# A nanobody against bacterial ribonuclease H

The target is bacterial ribonuclease H: MKSVKLFSDGSCLGNPGAGGWAYILQYGDAIKKASGAEAMTTNNQMELTAAIMGLSALKQPCRVELFTDSEYVVKAISSWLAKWVATDFKGKKNADLWRRYLAAAAPHEIKASWVKGHAGHPQNEECDAMARAAAEAIKG

The starting nanobody is: QLQLVESGGGLVQAGGSMRLSCAASRNIRLYVMGWHRQAPGKQRELVAKIYLKFALYADSVKGRFTISRDNTKNTVYLQMNSLKVEDTAVYYCAAFNVLSLLWYWGQGTQVTVSS

Here is the predicted structure of the unmutated complex.
Amino acid sequence: MKSVKLFSDGSCLGNPGAGGWAYILQYGDAIKKASGAEAMTTNNQMELTAAIMGLSALKQPCRVELFTDSEYVVKAISSWLAKWVATDFKGKKNADLWRRYLAAAAPHEIKASWVKGHAGHPQNEECDAMARAAAEAIKG
Amino acid sequence: QLQLVESGGGLVQAGGSMRLSCAASRNIRLYVMGWHRQAPGKQRELVAKIYLKFALYADSVKGRFTISRDNTKNTVYLQMNSLKVEDTAVYYCAAFNVLSLLWYWGQGTQVTVSS
């Protein structure tokens, strides 16, 4: 099983508002990057979408270390999600996106690691720049 | 296709214990596994469910029943302690696929608690 690093970030110019997501996948020297935008979204939705899109790009089961500055994403993956699934997301936002996360994550072993934003983490800083650029582009 | 086979039911005296087992035909990692029961003349009700390491219980069984799972055997268990006559029911193993949102049910096993 390959071990890969997934860096993800979301950006939203309002909350709600125009938003962008980005990821960088890294396996040794191999790097894959992508970004996208949503015209009306929230910051948490873009942070989660970035992770979903990065996981969906993997072509085989991997051991994935996910790096994000989203405490929402890290705490949910590491702790809250099991209870949310068991309770059918009662009273919780973003159930549909979290179900998409579950589908994307299913083949993989995931460890989510929180990184402090703007603290000199090059890949996450690049993700932030790509996500913000995507949000700005869709804003017009 | 997920198939579920319950075992372990039978007759037990009030105050006694019983362990139900549910063997699944494939890996259960992506399923919310659970036990439901239906007493004569009543609607089927949730008893307990488990997803990963998080478990939930109906109020009527909290502290008396414990749900657990063994992923290496694709099996879920219901340990029932301090049994009461009102626990008498057919107990069904259930699985909810978190991706497809489909439910799968076993055929049920009778638990009878005598006074």
């Amino acid at each position: 099983m390959k071990s890969v690093k997934l860096f993800s970030d979301g950006s939203c110019l309002g909350n709600p508002g125009a938003g962008g997501w980005a990821y960088i996948l890294q396996y040794g020297d191999a790097i894959k990057k992508a970004s996208g935008a949503e015209a009306m979204t929230t910051n948490n939705q873009m942070e989660l979408t970035a992770a979903i899109m990065g996981l969906s790009a993997l072509k085989q089961p991997c051991r994935v270390e996910l790096f994000t500055d989203s405490e929402y994403v890290v705490k949910a993956i590491s702790s809250w999600l099991a209870k949310w699934v068991a309770t059918d997301f009662k009273g919780k936002k973003n159930a549909d996106l979290w179900r998409r996360y579950l589908a994307a994550a299913a083949p993989h072993e995931i460890k989510a690691s929180w990184v402090k934003g703007h603290a000199g983490h090059p890949q996450n800083e690049e993700c932030d720049a790509m996500a913000r650029a995507a949000a700005e582009a869709i804003k017009g | 296709q997920l198939q579920l086979v319950e075992s372990g039911g039978g007759l037990v005296q009030a105050g006694g214990s019983m362990r139900l087992s549910c063997a699944a035909s494939r890996n259960i990692r992506l399923y919310v596994m659970g036990w439901h029961r239906q007493a004569p003349g009543k609607q089927r009700e949730l008893v307990a469910k488990i997803y990963l390491k998080f478990a939930l219980y109906a109020d009527s069984v909290k502290g008396r029943f414990t749900i657990s799972r063994d992923n290496t055997k694709n099996t879920v268990y219901l340990q029932m302690n301090s049994l009461k006559v009102e626990d008498t029911a057919v107990y069904y193993c259930a699985a909810f696929n978190v991706l497809s949102l489909l439910w799968y049910w076993g055929q049920g096993t009778q638990v009878t608690v005598s006074s």

All structures and effects on binding described here are a model's predictions, plausible but unmeasured.

## The loop at target Asp88 and the adjoining helix

The first trial makes Leu101→Arg in the binder's CDR3 (numbering is sequential along each chain), where leucine rests against target Arg99. Predicted binding is stronger than at the start, and this variant becomes the working design. Arg101 forms a salt bridge with target Asp88, which probably outweighs the nearby positive charge of target Arg99. Binder Val32 also gains contact with target Val85 and Ala86, and binder Phe96 with Asp88, while binder Leu99 leaves target Leu102.

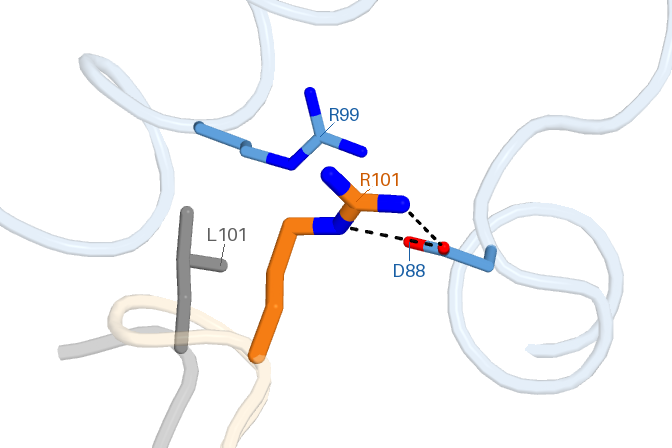
Leu101→Arg beside target Asp88 and Arg99, with the old side chain gray, the new one orange and target residues blue. Dashes in these pictures mark polar contacts in a single prediction; the text follows the consensus of the predictions, so the two can differ.

Phe54→Ile replaces a CDR2 ring lying across Ala82, Lys83 and Ala86 of a target helix. Binding is predicted to be greatly reduced. Isoleucine keeps Ala82 and Lys83 but misses Ala86, and contacts shift elsewhere, with binder Arg29 losing a hydrogen bond to the backbone of target His108. A broad ring probably covers this helix better than a short, branched chain.

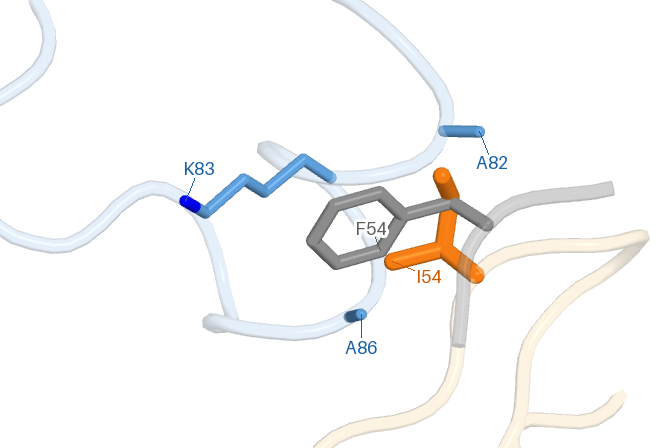
Phe54→Ile beside target Ala82, Lys83 and Ala86.

Leu56→Ile alters a CDR2 residue that only grazes target Thr87. In the model, binding moves upward, and the change is kept. Ile56 sits against target Ala86, suggesting that branching nearer the backbone puts nonpolar surface where this small side chain can meet it.

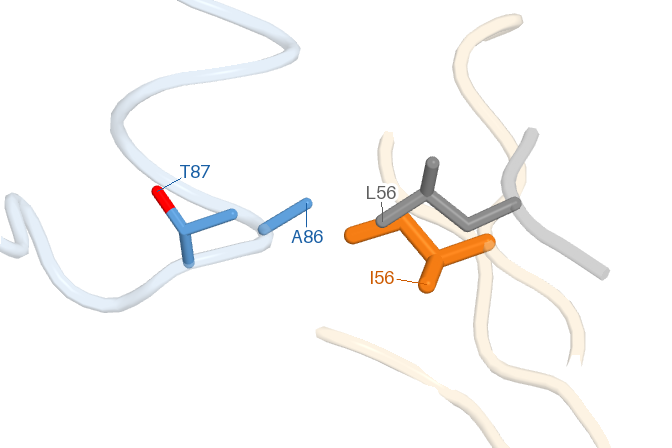
Leu56→Ile beside target Ala86 and Thr87.

## The helical surface from target Ala82 to Ala106

Leu30→Phe enlarges a CDR1 residue that touches target Ala106. Against the working design, predicted binding is much weaker. The ring still meets Ala106, but binder Val32, Phe96 and Val98 lose target Ala86, Asp88 and Leu102, respectively. Its bulk may nudge the neighbouring loops out of place.

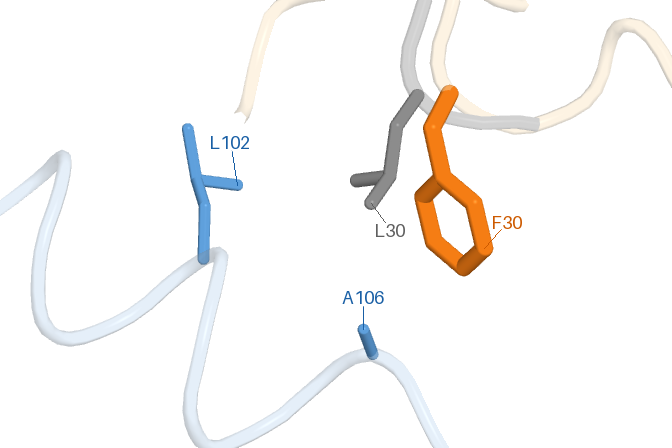
Leu30→Phe beside target Leu102 and Ala106.

Arg101→Tyr exchanges the salt-bridge partner of target Asp88 for a neutral ring. Modelled binding is sharply reduced. Tyrosine lies against target Arg99 and hydrogen-bonds to it, but the bridge disappears, along with the contacts that binder Val32 and Phe96 gain in the first trial. Pairing with Asp88 appears to be worth more than engaging Arg99.

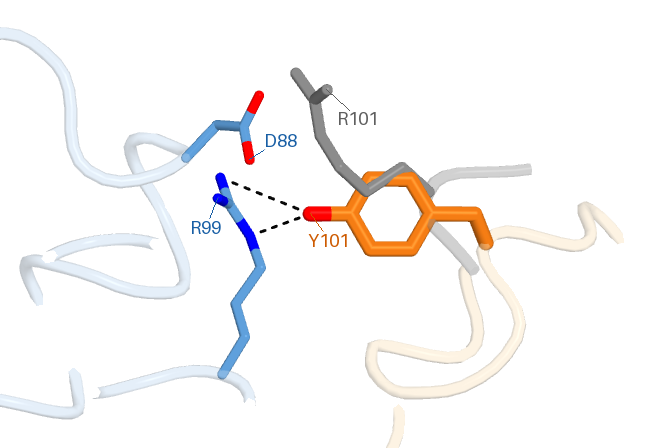
Arg101→Tyr beside target Asp88 and Arg99.

Tyr51→Trp widens a CDR2 ring that covers target Ala82, Val85 and Ala86. The model moves binding downward. Tryptophan covers the same residues, but binder Leu52 loses target Ala82, so the larger ring may displace its neighbour.

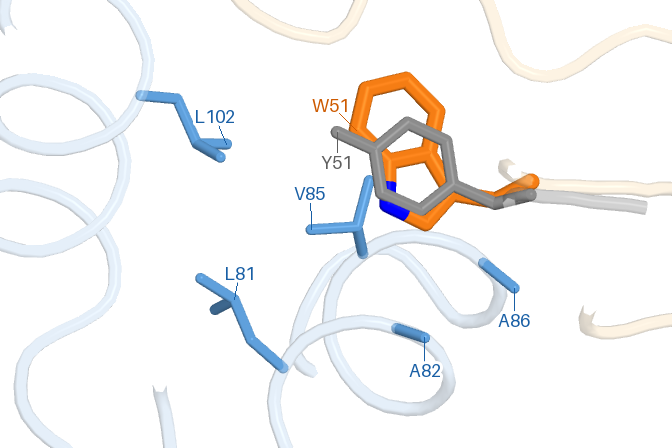
Tyr51→Trp among target Leu81, Ala82, Val85, Ala86 and Leu102.

Arg101→Lys offers a different positive side chain at the bridge to target Asp88. Predicted binding is weaker than in the working design. Lysine keeps the bridge and remains near target Arg99, while binder Val98 loses target Leu102. That indirect loss may contribute, since the charge pairing does not explain the difference.

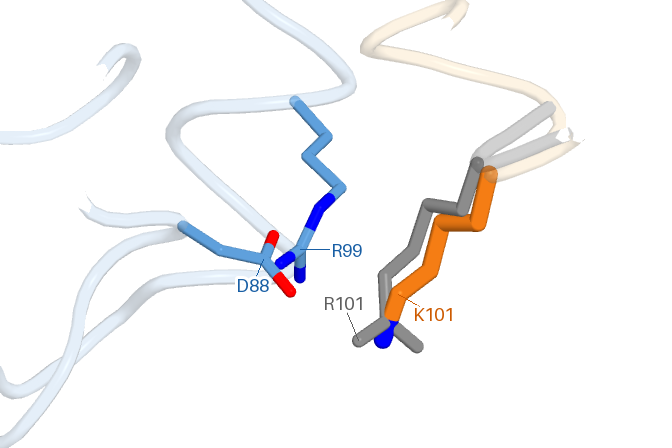
Arg101→Lys beside target Asp88 and Arg99.

Leu99→Arg puts a charge at a binder CDR3 position that touches target Leu102 and Ala103. Expected binding is greatly reduced. The nanobody adopts a different pose, with its new arginine against target Ala86. The original site, nonpolar and close to the target's own Arg99, probably suits a positive charge poorly.

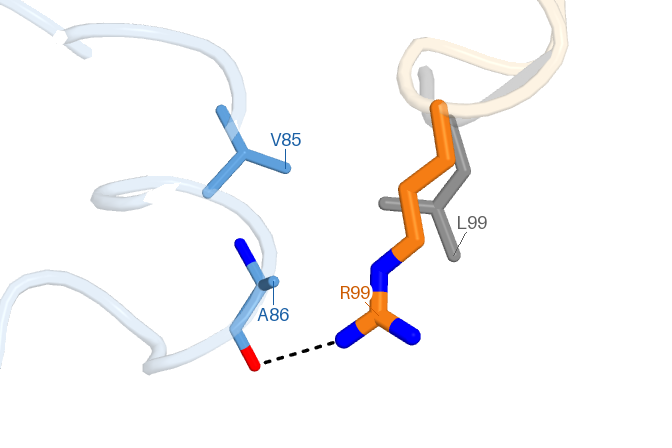
Leu99→Arg near target Val85 and Ala86, with the old binder laid onto the new pose.

Leu30→Ile moves the branch point of the binder side chain facing target Ala106. Computed binding moves downward. Isoleucine hardly reaches Ala106, and binder Val32, Phe96 and Val98 lose the same contacts as with phenylalanine here. The position seems to depend on leucine's shape as well as its hydrophobicity.

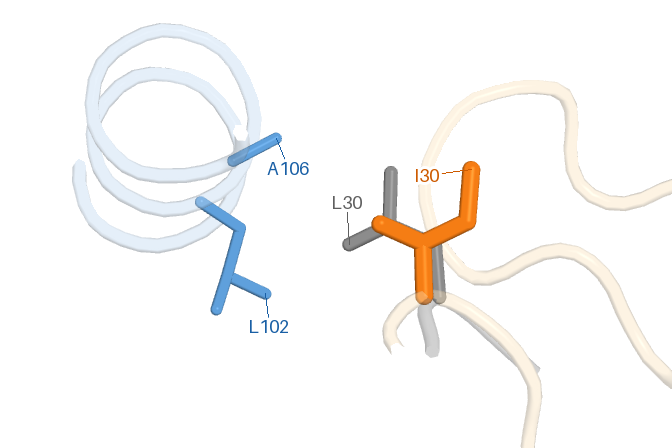
Leu30→Ile beside target Leu102 and Ala106.

Arg29→Trp replaces a CDR1 residue that hydrogen-bonds to the target backbone at Ala106 and His108. Predicted binding is stronger, and the change joins the working design. Tryptophan trades those bonds for one to the backbone of target Leu102, and lies against Leu102 and Ala106. The likely advantage is that an indole can donate a hydrogen bond while covering nonpolar surface.

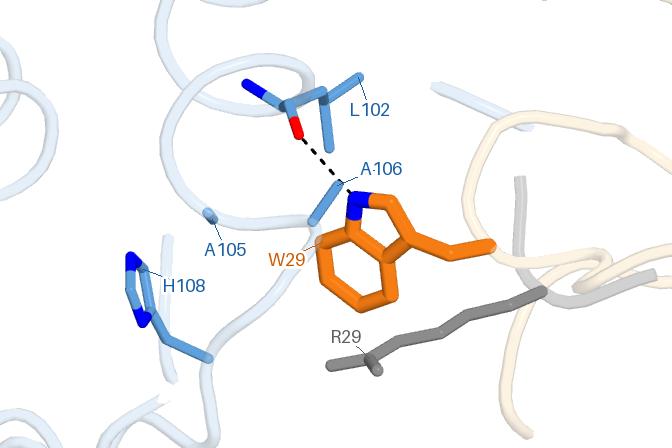
Arg29→Trp among target Leu102, Ala105, Ala106 and His108.

## The patch around target Val85 and Ala86

Tyr51→Phe removes the hydroxyl from the binder ring over target Ala82, Val85 and Ala86. Binding is predicted to be reduced. The ring keeps these partners, but binder Trp29 loses both its hydrogen bond and its packing with target Leu102, and binder Val32 loses Ala86. The hydroxyl has no evident partner on the target, so it may help indirectly by positioning the loops.

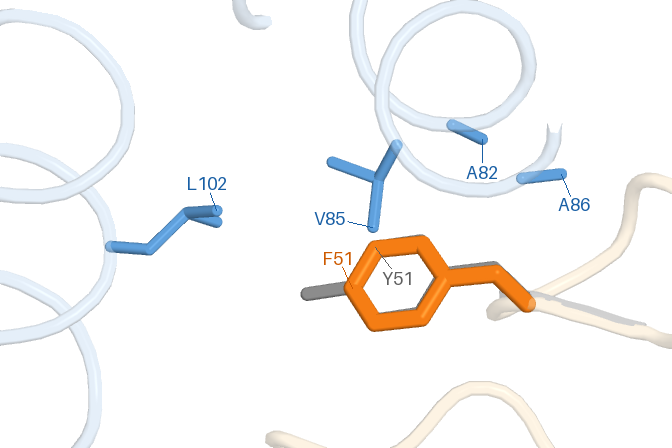
Tyr51→Phe among target Ala82, Val85, Ala86 and Leu102.

Val32→Leu lengthens a CDR1 side chain that meets target Val85 and Ala86. In the model, binding falls. Leucine retains only Ala86, perhaps because the longer chain fits awkwardly so close to the helix.

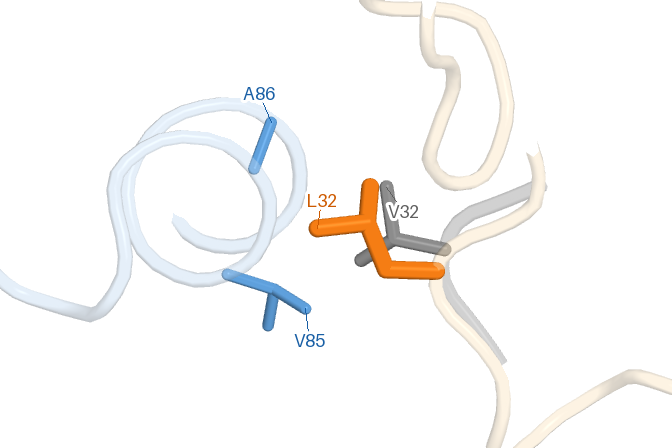
Val32→Leu beside target Val85 and Ala86.

Val98→Leu lengthens a CDR3 residue that touches target Val85 and hydrogen-bonds through its own backbone to target Arg99. Against the working design, predicted binding is weaker. Leucine still reaches Val85, but the hydrogen bond is gone and binder Val32 loses target Ala86. Making room for it probably shifts the backbone.

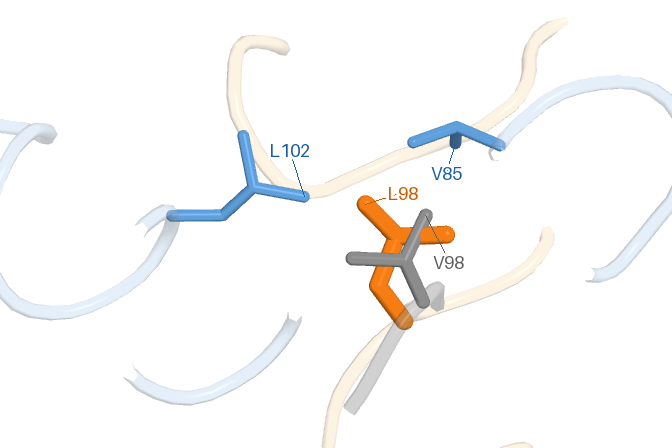
Val98→Leu beside target Val85 and Leu102.

## Target Asp88 and the helix facing CDR1 and CDR2

Arg101→Lys is tried again at the bridge to target Asp88, now with Trp29 in the binder. Predicted binding is essentially unchanged, and arginine stays. Lysine again pairs with Asp88 near target Arg99, this time with no losses elsewhere. Whether it can stand in for arginine seems to depend on the rest of the interface.

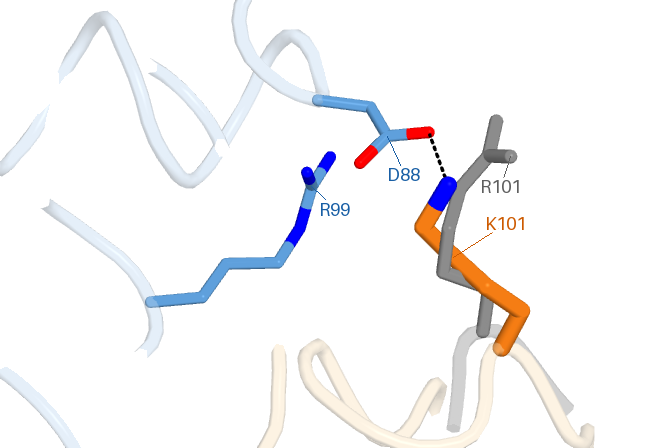
Arg101→Lys beside target Asp88 and Arg99.

Val32→Thr puts a polar residue of similar shape where valine meets target Val85 and Ala86. Modelled binding moves neither clearly up nor down, and valine is retained. Threonine only brushes those residues, and binder Phe54 loses Ala86. Taken with the leucine variant, this suggests that compactness matters more at position 32 than close contact.

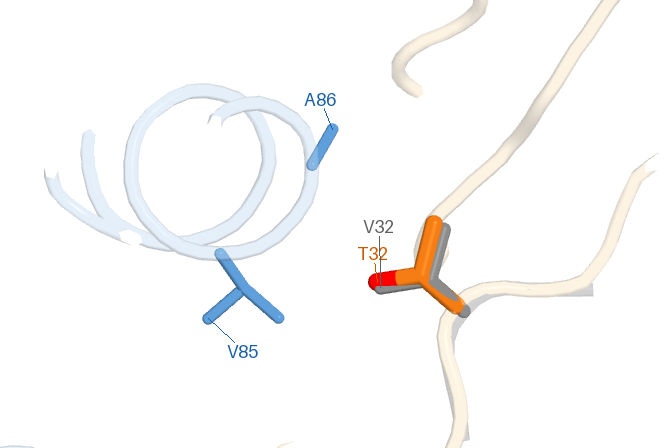
Val32→Thr beside target Val85 and Ala86.

Phe54→Tyr adds a hydroxyl to the binder ring spanning target Ala82, Lys83 and Ala86. Predicted binding is about equivalent, so the working design keeps phenylalanine. Tyrosine makes the same contacts, which suggests that the ring does the work.

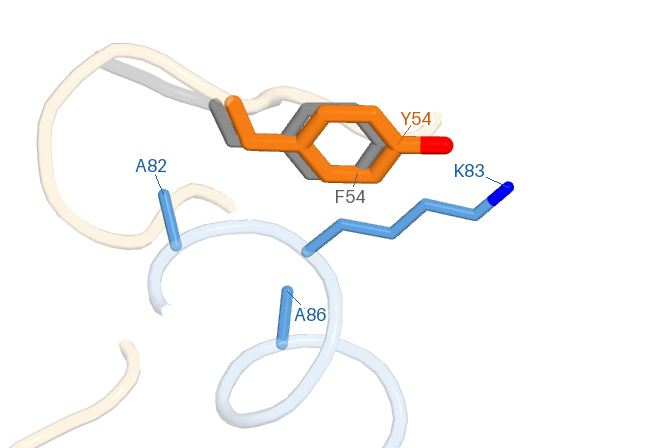
Phe54→Tyr beside target Ala82, Lys83 and Ala86.

Phe54→Leu substitutes an aliphatic chain for the same ring over target Ala82, Lys83 and Ala86. Computed binding is greatly reduced. Like isoleucine, leucine misses Ala86. Binder Tyr51 also loses Ala86, binder Leu52 loses Ala82, and binder Trp29 loses its hydrogen bond to target Leu102. An aromatic ring here may help seat the wider interface.

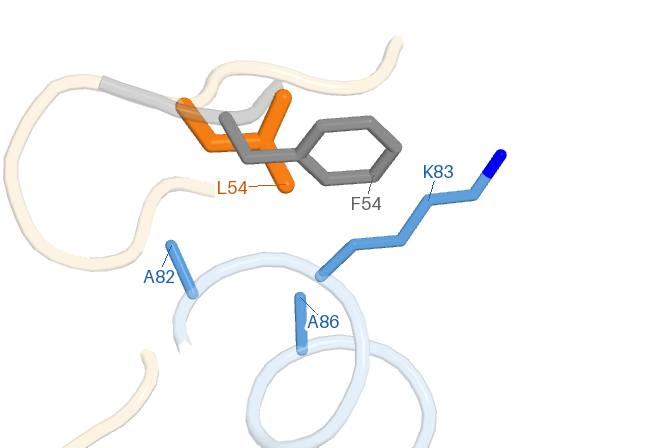
Phe54→Leu beside target Ala82, Lys83 and Ala86.

## The interface as a whole

The best design carries Arg29→Trp/Leu56→Ile/Leu101→Arg. It is predicted to bind far better than the start, and its interface is modelled with confidence.

Its sequence is: QLQLVESGGGLVQAGGSMRLSCAASRNIWLYVMGWHRQAPGKQRELVAKIYLKFAIYADSVKGRFTISRDNTKNTVYLQMNSLKVEDTAVYYCAAFNVLSRLWYWGQGTQVTVSS

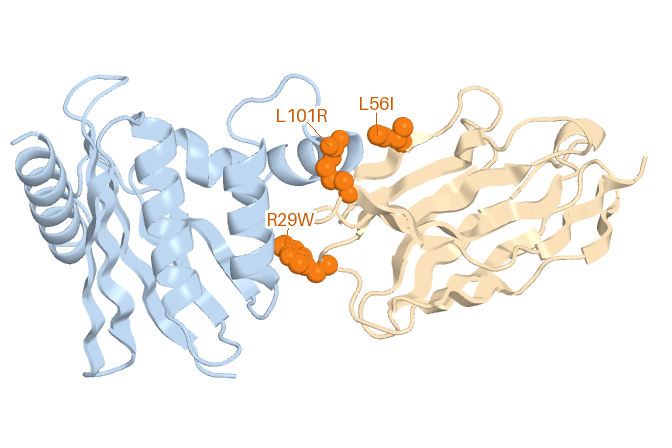
The final complex, with the target pale blue, the binder pale orange and the side chains of Arg29→Trp/Leu56→Ile/Leu101→Arg as orange spheres.

The predictions favor closely fitted nonpolar cover for the target's alanine-rich helical surface. Over target Ala82, Val85 and Ala86, the binder does best with tyrosine at 51, phenylalanine or tyrosine at 54, isoleucine at 56, valine at 98 and a compact valine or threonine at 32. Around target Leu102, Ala103 and Ala106, it does best with tryptophan at 29 and leucines at 30 and 99. Target Asp88 calls for a positive partner at binder position 101, most reliably arginine. Binder Lys49, Leu52 and Phe96 also make contact, but no trial tests them.

The predictions most strongly disfavor an aliphatic chain at binder position 54, phenylalanine at 30, arginine at 99 and tyrosine in place of the charge at 101. They also disfavor leucine at 32 or 98, isoleucine at 30, and phenylalanine or tryptophan at 51, so on this surface even a chemically conservative change needs a matching shape.